The target is the HTH-type transcriptional repressor YtrA from Clostridium.

Target sequence: MFLRIDLESEEPIYLQIRNEVIKGIAKGEIVEGDELPSVRALAEEIGVNMHTVNKSYALLKEDGYVRMDRRKGAVISFSLDDSNRKFRRNMEKDMELMVAQCINRGISEEEAKKNIEELFKKFNS

Starting nanobody binder, numbered sequentially along the chain: QLQLVESGGGLVQAGGSMRLSCAASRNDDVKVTGWHRQAPGKQRELVAKIVFLFVLFADSVKGRFTISRDNTKNTVYLQMNSLKVEDTAVYYCAARDSKTREYYWGQGTQVTVSS

This is the structural model for those sequences.
């Protein structure tokens, strides 16, 4: 149930936090109503500046996964209607580049489709 | 008084897997904070640090070790896969009492990886 963060990765910490929360939601390990740690507490315990954590939480709010509550802080709360159009446009763009990379590297359509199927199985029943 | 109940360990061949467990008995204020290990003649080193819902692994074990929790038993597990001879050490569960802010260690569990 723990979300892995790697301080030595080339991937920015704020993206790791954001992406791991999204994956945790997709796996059903993080659910609506769950409270995230305060920005100060998480930053202190991980050993990063508060800006890093705050940026991650801001992206989650923009994506429609988090709201800010006056008493509870950052809470998992879904507000996806407004962000869905932007997400779908970005998804099409990202998939186009992914397919181009597959073609250039000799990865077949069949292999790519199979990989996607396995990913959905990983997150779902 | 706080007790950390550790289990698992023993002898395993290189490439094998092993699971360690740790639970803090009878105190809701005590949270497992991670795992450390100490090889013979070496200093104790961090293996995994638990920070709220996140976990950070030492470079030497990342990709091979994972952490899970059994919500029904309030137990944290360290799953060790693709074990190497250099993973041989005594593994210590660590915990912190959120009320007193004191840190506690388990008794240690020997893990021996043979080539």
């Amino acid at each position: 149930m723990f979300l892995r963060i790697d301080l030595e990765s080339e991937e920015p910490i704020y993206l790791q936090i954001r992406n791991e929360v999204i994956k945790g939601i997709a796996k059903g390990e993080i659910v609506e109503g769950d409270e995230l740690p305060s920005v100060r507490a998480l930053a202190e315990e991980i050993g990063v500046n508060m800006h890093t954590v705050n940026k991650s939480y801001a992206l989650l709010k923009e994506d429609g996964y988090v709201r800010m509550d006056r008493r509870k802080g950052a809470v998992i709360s879904f507000s996806l209607d407004d962000s869905n159009r932007k997400f779908r446009r970005n998804m099409e763009k990202d998939m186009e580049l992914m397919v181009a990379q597959c073609i250039n590297r000799g990865i077949s359509e069949e292999e790519a489709k199979k990989n996607i199927e396995e990913l959905f199985k990983k997150f779902n029943s | 008084q706080l007790q950390l109940v550790e289990s698992g360990g023993g002898l395993v061949q290189a490439g094998g897997s092993m699971r360690l467990s740790c639970a803090a008995s009878r105190n809701d204020d005590v949270k497992v904070t991670g795992w450390h290990r100490q090889a013979p003649g070496k200093q104790r080193e961090l293996v995994a640090k638990i920070v709220f819902l996140f976990v950070l692994f030492a470079d030497s074990v990342k990709g091979r070790f994972t952490i899970s929790r059994d919500n029904t038993k309030n137990t944290v597990y360290l799953q060790m896969n693709s074990l190497k001879v250099e993973d041989t050490a005594v593994y210590y569960c660590a915990a912190r009492d959120s009320k007193t802010r004191e840190y506690y260690w388990g008794q240690g569990t020997q893990v021996t990886v043979s080539s």

All structures and outcomes here are computed predictions, not measurements, and real binding may differ.

## Step 1: V55I+L56I+F57I

V55I+L56I+F57I is predicted to impair binding relative to the starting design, which remains the running best. In the binder's CDR2, V55 makes backbone hydrogen bonds with target L3 and I5, L56 touches target I5, L7 and I46, and F57 rests on target R4. Isoleucine keeps all three positions hydrophobic, so shape may be the problem, but the variant cannot be placed reliably.

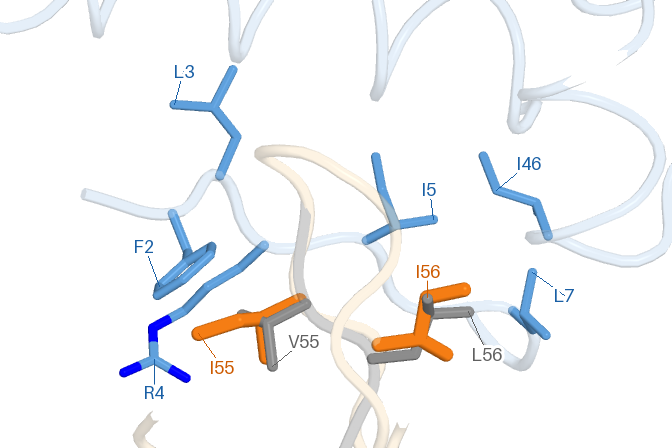
V55I and L56I beside target F2, L3, R4, I5, L7 and I46, with old side chains gray, new ones orange and target residues blue. Throughout, dashed lines are the polar contacts of just the one model drawn; a bond that most other predictions lack is treated as absent in the text.

## Step 2: F52I+F57W

The modelled interaction of F52I+F57W loses strength against the running best. Binder F52 lies against target P37, A41, L42 and E45. Isoleucine removes its flat ring, while tryptophan adds bulk beside target R4. With the variant's position uncertain, either could be responsible.

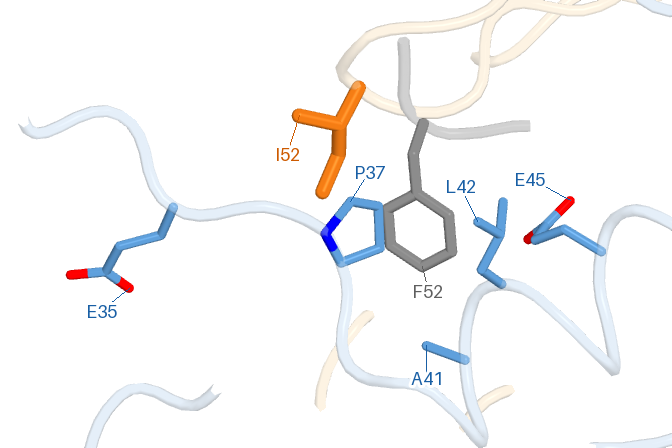
F52I with target E35, P37, A41, L42 and E45.

## Step 3: F54P+V55Y

F54P+V55Y is expected to render the binder far less potent. Binder F54 sits among the hydrophobic target residues L3, I5, I17 and L42. Proline plausibly leaves that space underfilled and distorts the neighboring backbone pairing, and tyrosine may crowd it. No dependable complex confirms either idea.

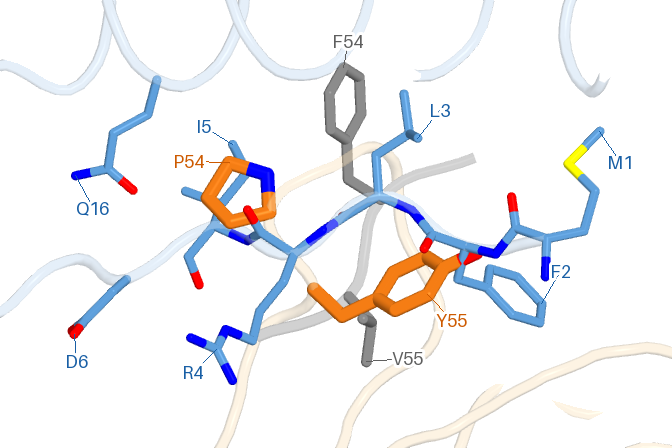
F54P and V55Y overlaid on the earlier pose, near target F2, L3, R4 and I5.

## Step 4: K49H+V51W+R96H

K49H+V51W+R96H appears to impair predicted binding. Binder K49 hydrogen-bonds to the backbone of target E45, V51 touches target E45 and I46, and R96 in CDR3 only grazes that glutamate. The variant's contacts are unresolved, but trading positive side chains for mostly neutral histidines may suit this acidic spot poorly.

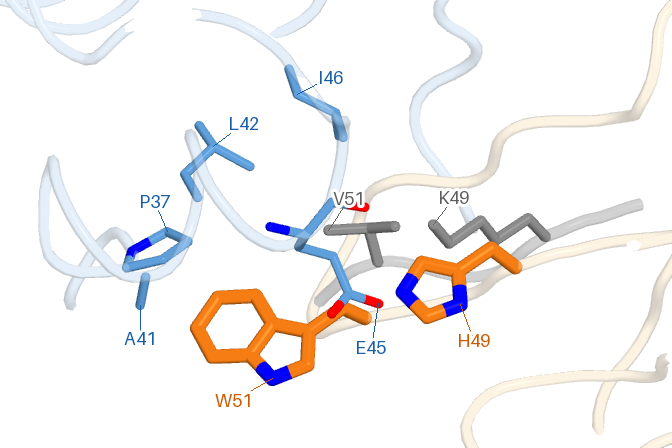
V51W and K49H with target P37, L42, E45 and I46.

## Step 5: F52N+L53Q

With F52N+L53Q, the computed interaction loses much of its strength. Binder F52 and L53 both cover target P37, and L53 also reaches target L3 and I30. Polar amides are probably poor partners for this greasy surface, and no clear binding arrangement emerges.

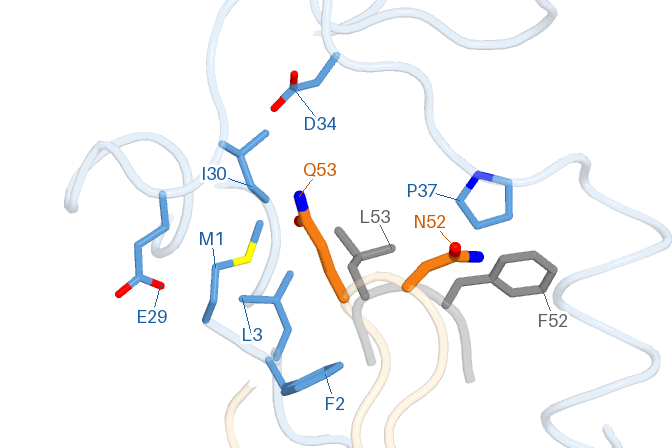
F52N and L53Q overlaid on the earlier pose, near target L3, I30 and P37.

## Step 6: T33M+V51I+V55I

T33M+V51I+V55I renders the binder far more potent in the prediction and becomes the running best. Binder I51 keeps valine's contact with target E45 but trades target I46 for P37 and L42, suggesting that the extra carbon helps it reach this hydrophobic patch. Binder I55 retains the contacts with target F2 and R4 and the backbone pairing with L3 and I5. Position 33, in CDR1, has no stable target contact before or after.

Elsewhere, binder K31 and K49 gain salt bridges to target E35 and E45, respectively, and binder V32 meets target E45. Binder F52 leaves target A41 and L42, and binder L53 leaves target P37. The gain may reflect this whole rearrangement, and no single swap can take the credit.

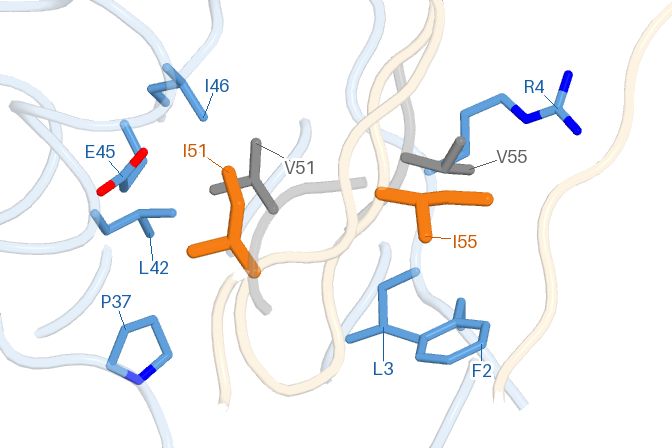
V55I and V51I with target F2, L3, R4, P37, L42 and E45.

## Step 7: V32Y+I51H+F54W

V32Y+I51H+F54W is predicted to impair binding severely. In the running best, F54 nestles among target L3, I5, I17, V21, L36, P37 and L42. Tryptophan may be too large there, histidine too polar beside target P37 and L42, or tyrosine too bulky at target E45. The variant yields no trustworthy structure to decide.

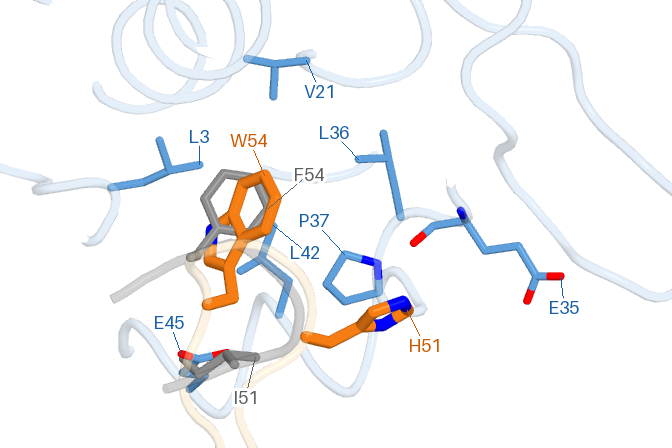
F54W and I51H with target L3, V21, L36, P37, L42 and E45.

## Step 8: I51Y+F52I+F57H

The modelled interaction of I51Y+F52I+F57H is far weaker than that of the running best. The swaps add a ring beside target L42, remove one from target L36 and P37, and put a more polar one against target R4. Disrupted packing is a reasonable guess, though the new contacts are unknown.

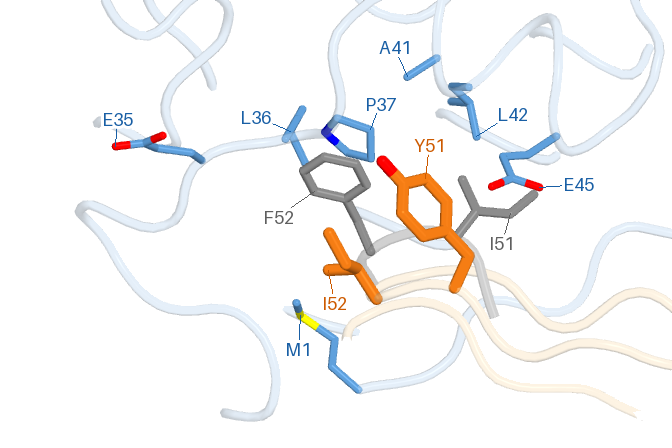
I51Y and F52I with target L36, P37, L42 and E45.

## Step 9: F54V+I55H+R96S

F54V+I55H+R96S is expected to make the binder much less potent. Valine probably cannot fill the space binder F54 occupies, histidine brings polarity next to target F2, and serine cannot keep the salt bridge that binder R96 now makes with target E45. The variant has no settled placement.

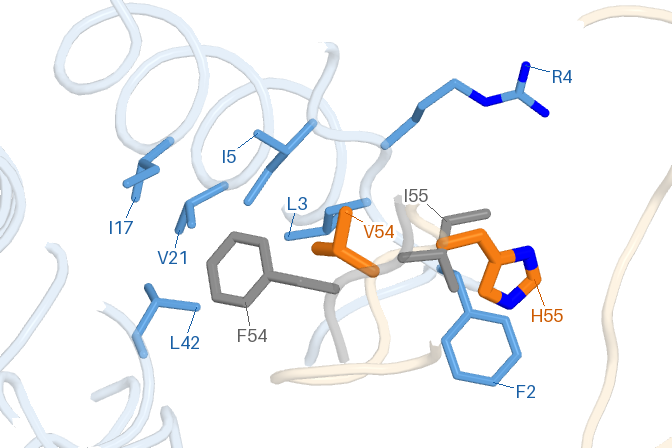
F54V and I55H overlaid on the earlier pose, near target F2, L3, I5, I17, V21 and L42.

## Step 10: I51L+L53F+F54L

I51L+L53F+F54L appears to impair computed binding greatly. The original side chains cover the target's hydrophobic surface, with binder L53 against target L3, I30 and L36. All the replacements are also hydrophobic, yet no reliable complex results, which suggests that size and branching matter too.

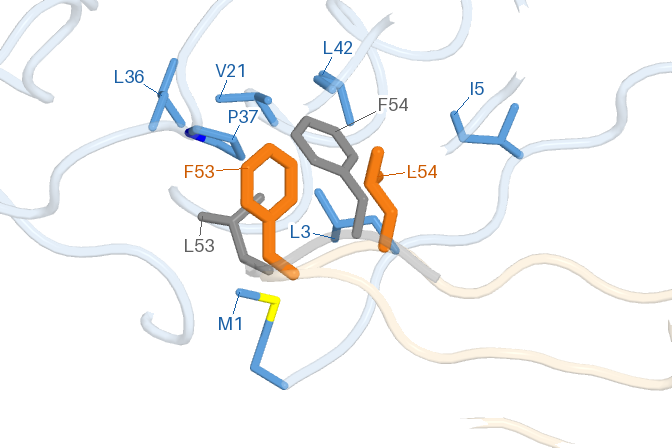
F54L and L53F with target L3, I5, V21, L36, P37 and L42.

## Step 11: I50N+I51L

With I50N+I51L, the predicted interaction weakens sharply. Binder I50 leans on target F2, a ring that asparagine would probably cover poorly. Leucine at 51 moves the side-chain branch beside target P37 and L42. The geometry is too uncertain to separate these effects.

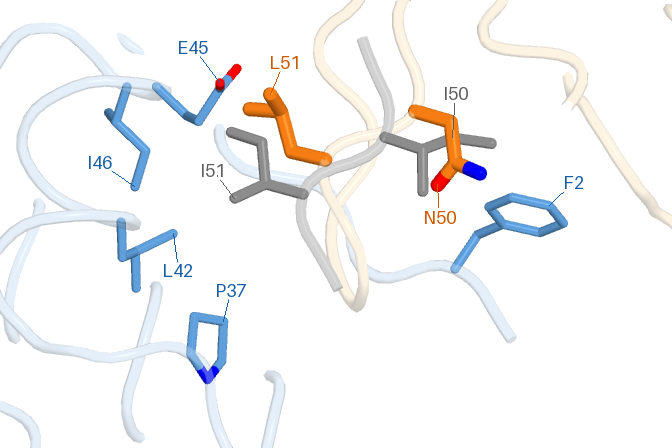
I51L and I50N with target F2, P37, L42 and E45.

## Step 12: I51M+I55F

I51M+I55F renders the binder less potent in the prediction. Binder M51 gives up target P37 and L42 and touches E45 and I46, as valine did. Binder F55 keeps the backbone pairing and adds packing against target L3.

Binder F52 returns to target A41 and L42 and leaves L36, while binder L53 regains target P37. The salt bridge from binder K31 to target E35 disappears, as does the contact from binder F54 to target V21. This partial return to the starting arrangement may explain the loss.

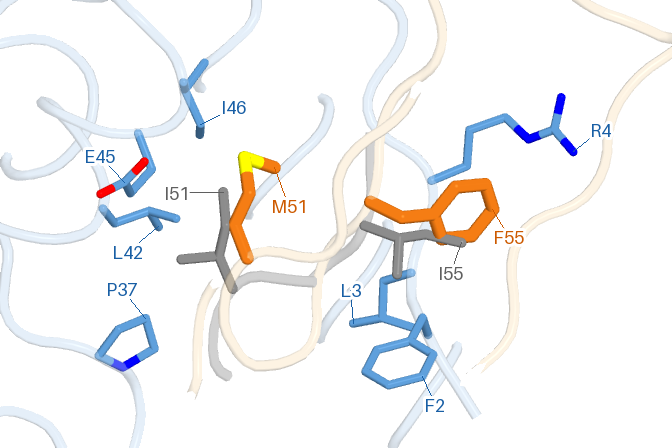
I55F and I51M with target F2, L3, R4, P37, L42, E45 and I46.

## Step 13: K49R+I55W+F57I

K49R+I55W+F57I is expected to impair binding heavily. Binder K49 holds target E45 through both a salt bridge and a hydrogen bond to its backbone. Arginine keeps the charge but alters the geometry, and tryptophan may crowd target F2 and R4. Without a credible complex, the cause stays open.

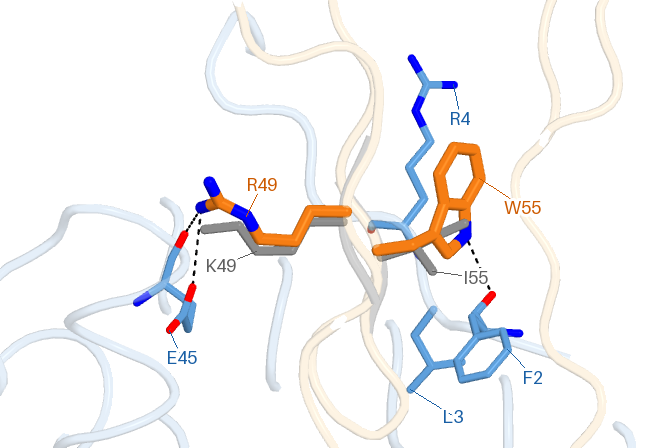
I55W and K49R with target F2, L3, R4 and E45.

## Step 14: F52L+F54I+F57S

The computed interaction of F52L+F54I+F57S falls far below the running best in strength. The binder loses its rings at target L36 and P37, in the hydrophobic cluster around target I17, and against target R4. Smaller side chains likely cover too little, though their positions cannot be established.

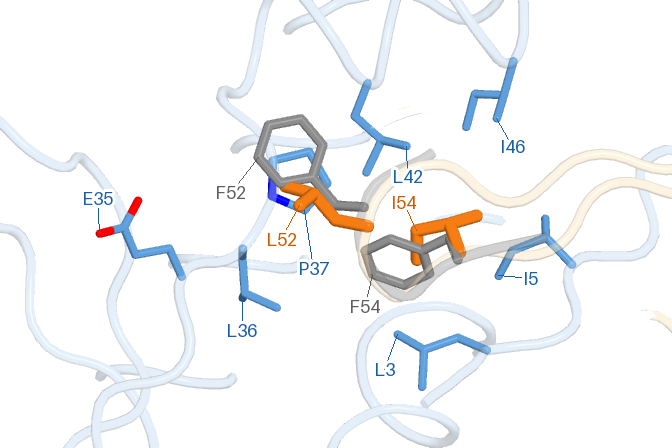
F54I and F52L with target L3, I5, L36, P37 and L42.

## Step 15: L56V+R96G+R101E

L56V+R96G+R101E is predicted to leave the binder far less potent. In CDR3, R96 and R101 form salt bridges with target E45 and E44, respectively. Glycine removes one charge and glutamate reverses the other, which may outweigh any relief of repulsion from target R40. Valine also shortens the side chain touching target I46. Where this variant would sit is unclear.

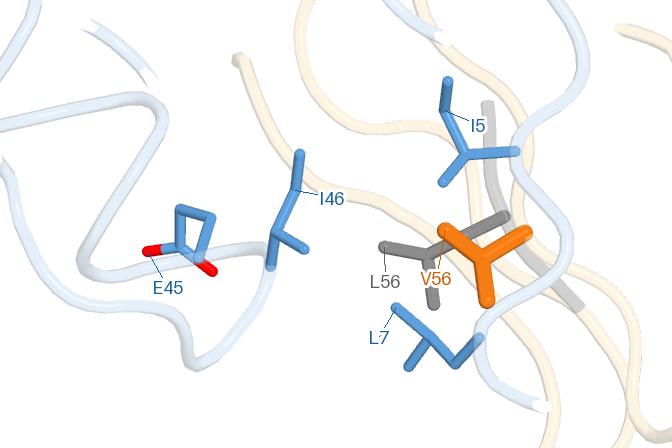
L56V with target I5, L7, E45 and I46.

## Step 16: L53I+F57I

L53I+F57I appears to improve predicted binding and becomes the running best. Binder I53 keeps the backbone hydrogen bond to target L3 and the contacts with target L3, I30 and L36, while binder I57 still rests on target R4. Binder L56 regains contact with target I5, which may help, but the unchanged partners of the swapped residues do not explain the gain.

F57I also occurs in the losing variants of steps 1 and 13, so a combination's result is no verdict on each member.

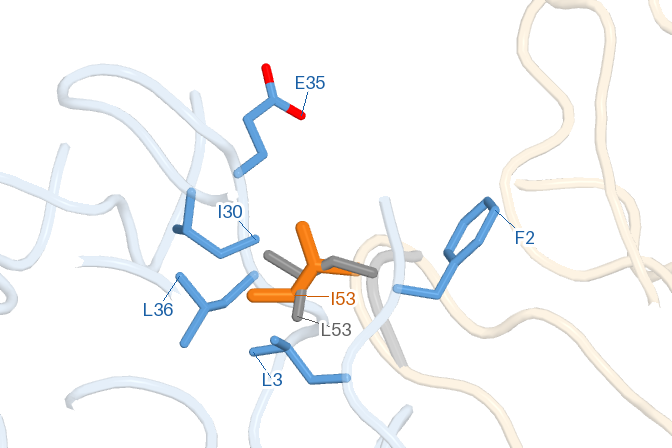
L53I with target F2, L3, I30, E35 and L36.

## What this target favors

The best design overall carries T33M+V51I+L53I+V55I+F57I and is predicted to bind far better than the start.

Final sequence: QLQLVESGGGLVQAGGSMRLSCAASRNDDVKVMGWHRQAPGKQRELVAKIIFIFILIADSVKGRFTISRDNTKNTVYLQMNSLKVEDTAVYYCAARDSKTREYYWGQGTQVTVSS

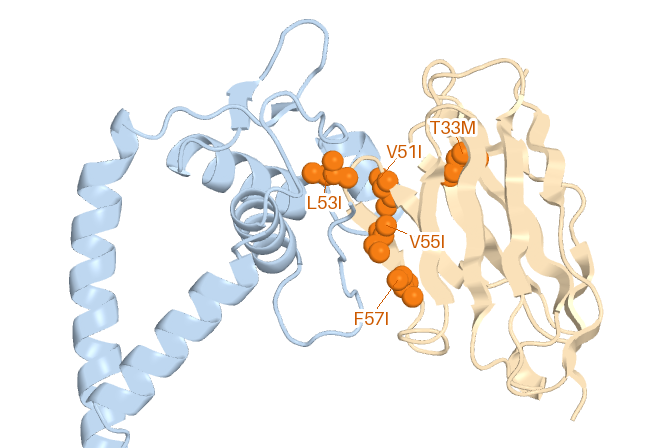
The whole final complex, with the target pale blue, the binder pale orange and side chains that differ from the start as orange spheres.

The predictions favor a hydrophobic CDR2, from position 50 to 57, whose backbone pairs with target L3 and I5 through positions 53 and 55. The best combination has isoleucine at 50, 51, 53, 55 and 57, phenylalanine at 52 over target L36 and P37, phenylalanine at 54 in the hydrophobic cluster, and leucine at 56. Around this core, they favor positive side chains: binder K31 facing target E35, K49 facing target E45, and R96 facing target E44 and E45.

They disfavor combinations that put polar residues or proline in the core, replace binder F52 or F54, add rings at 51 or 55, or remove positive charge near the target's glutamates. Because every step changes several residues, these preferences for individual positions remain inferences.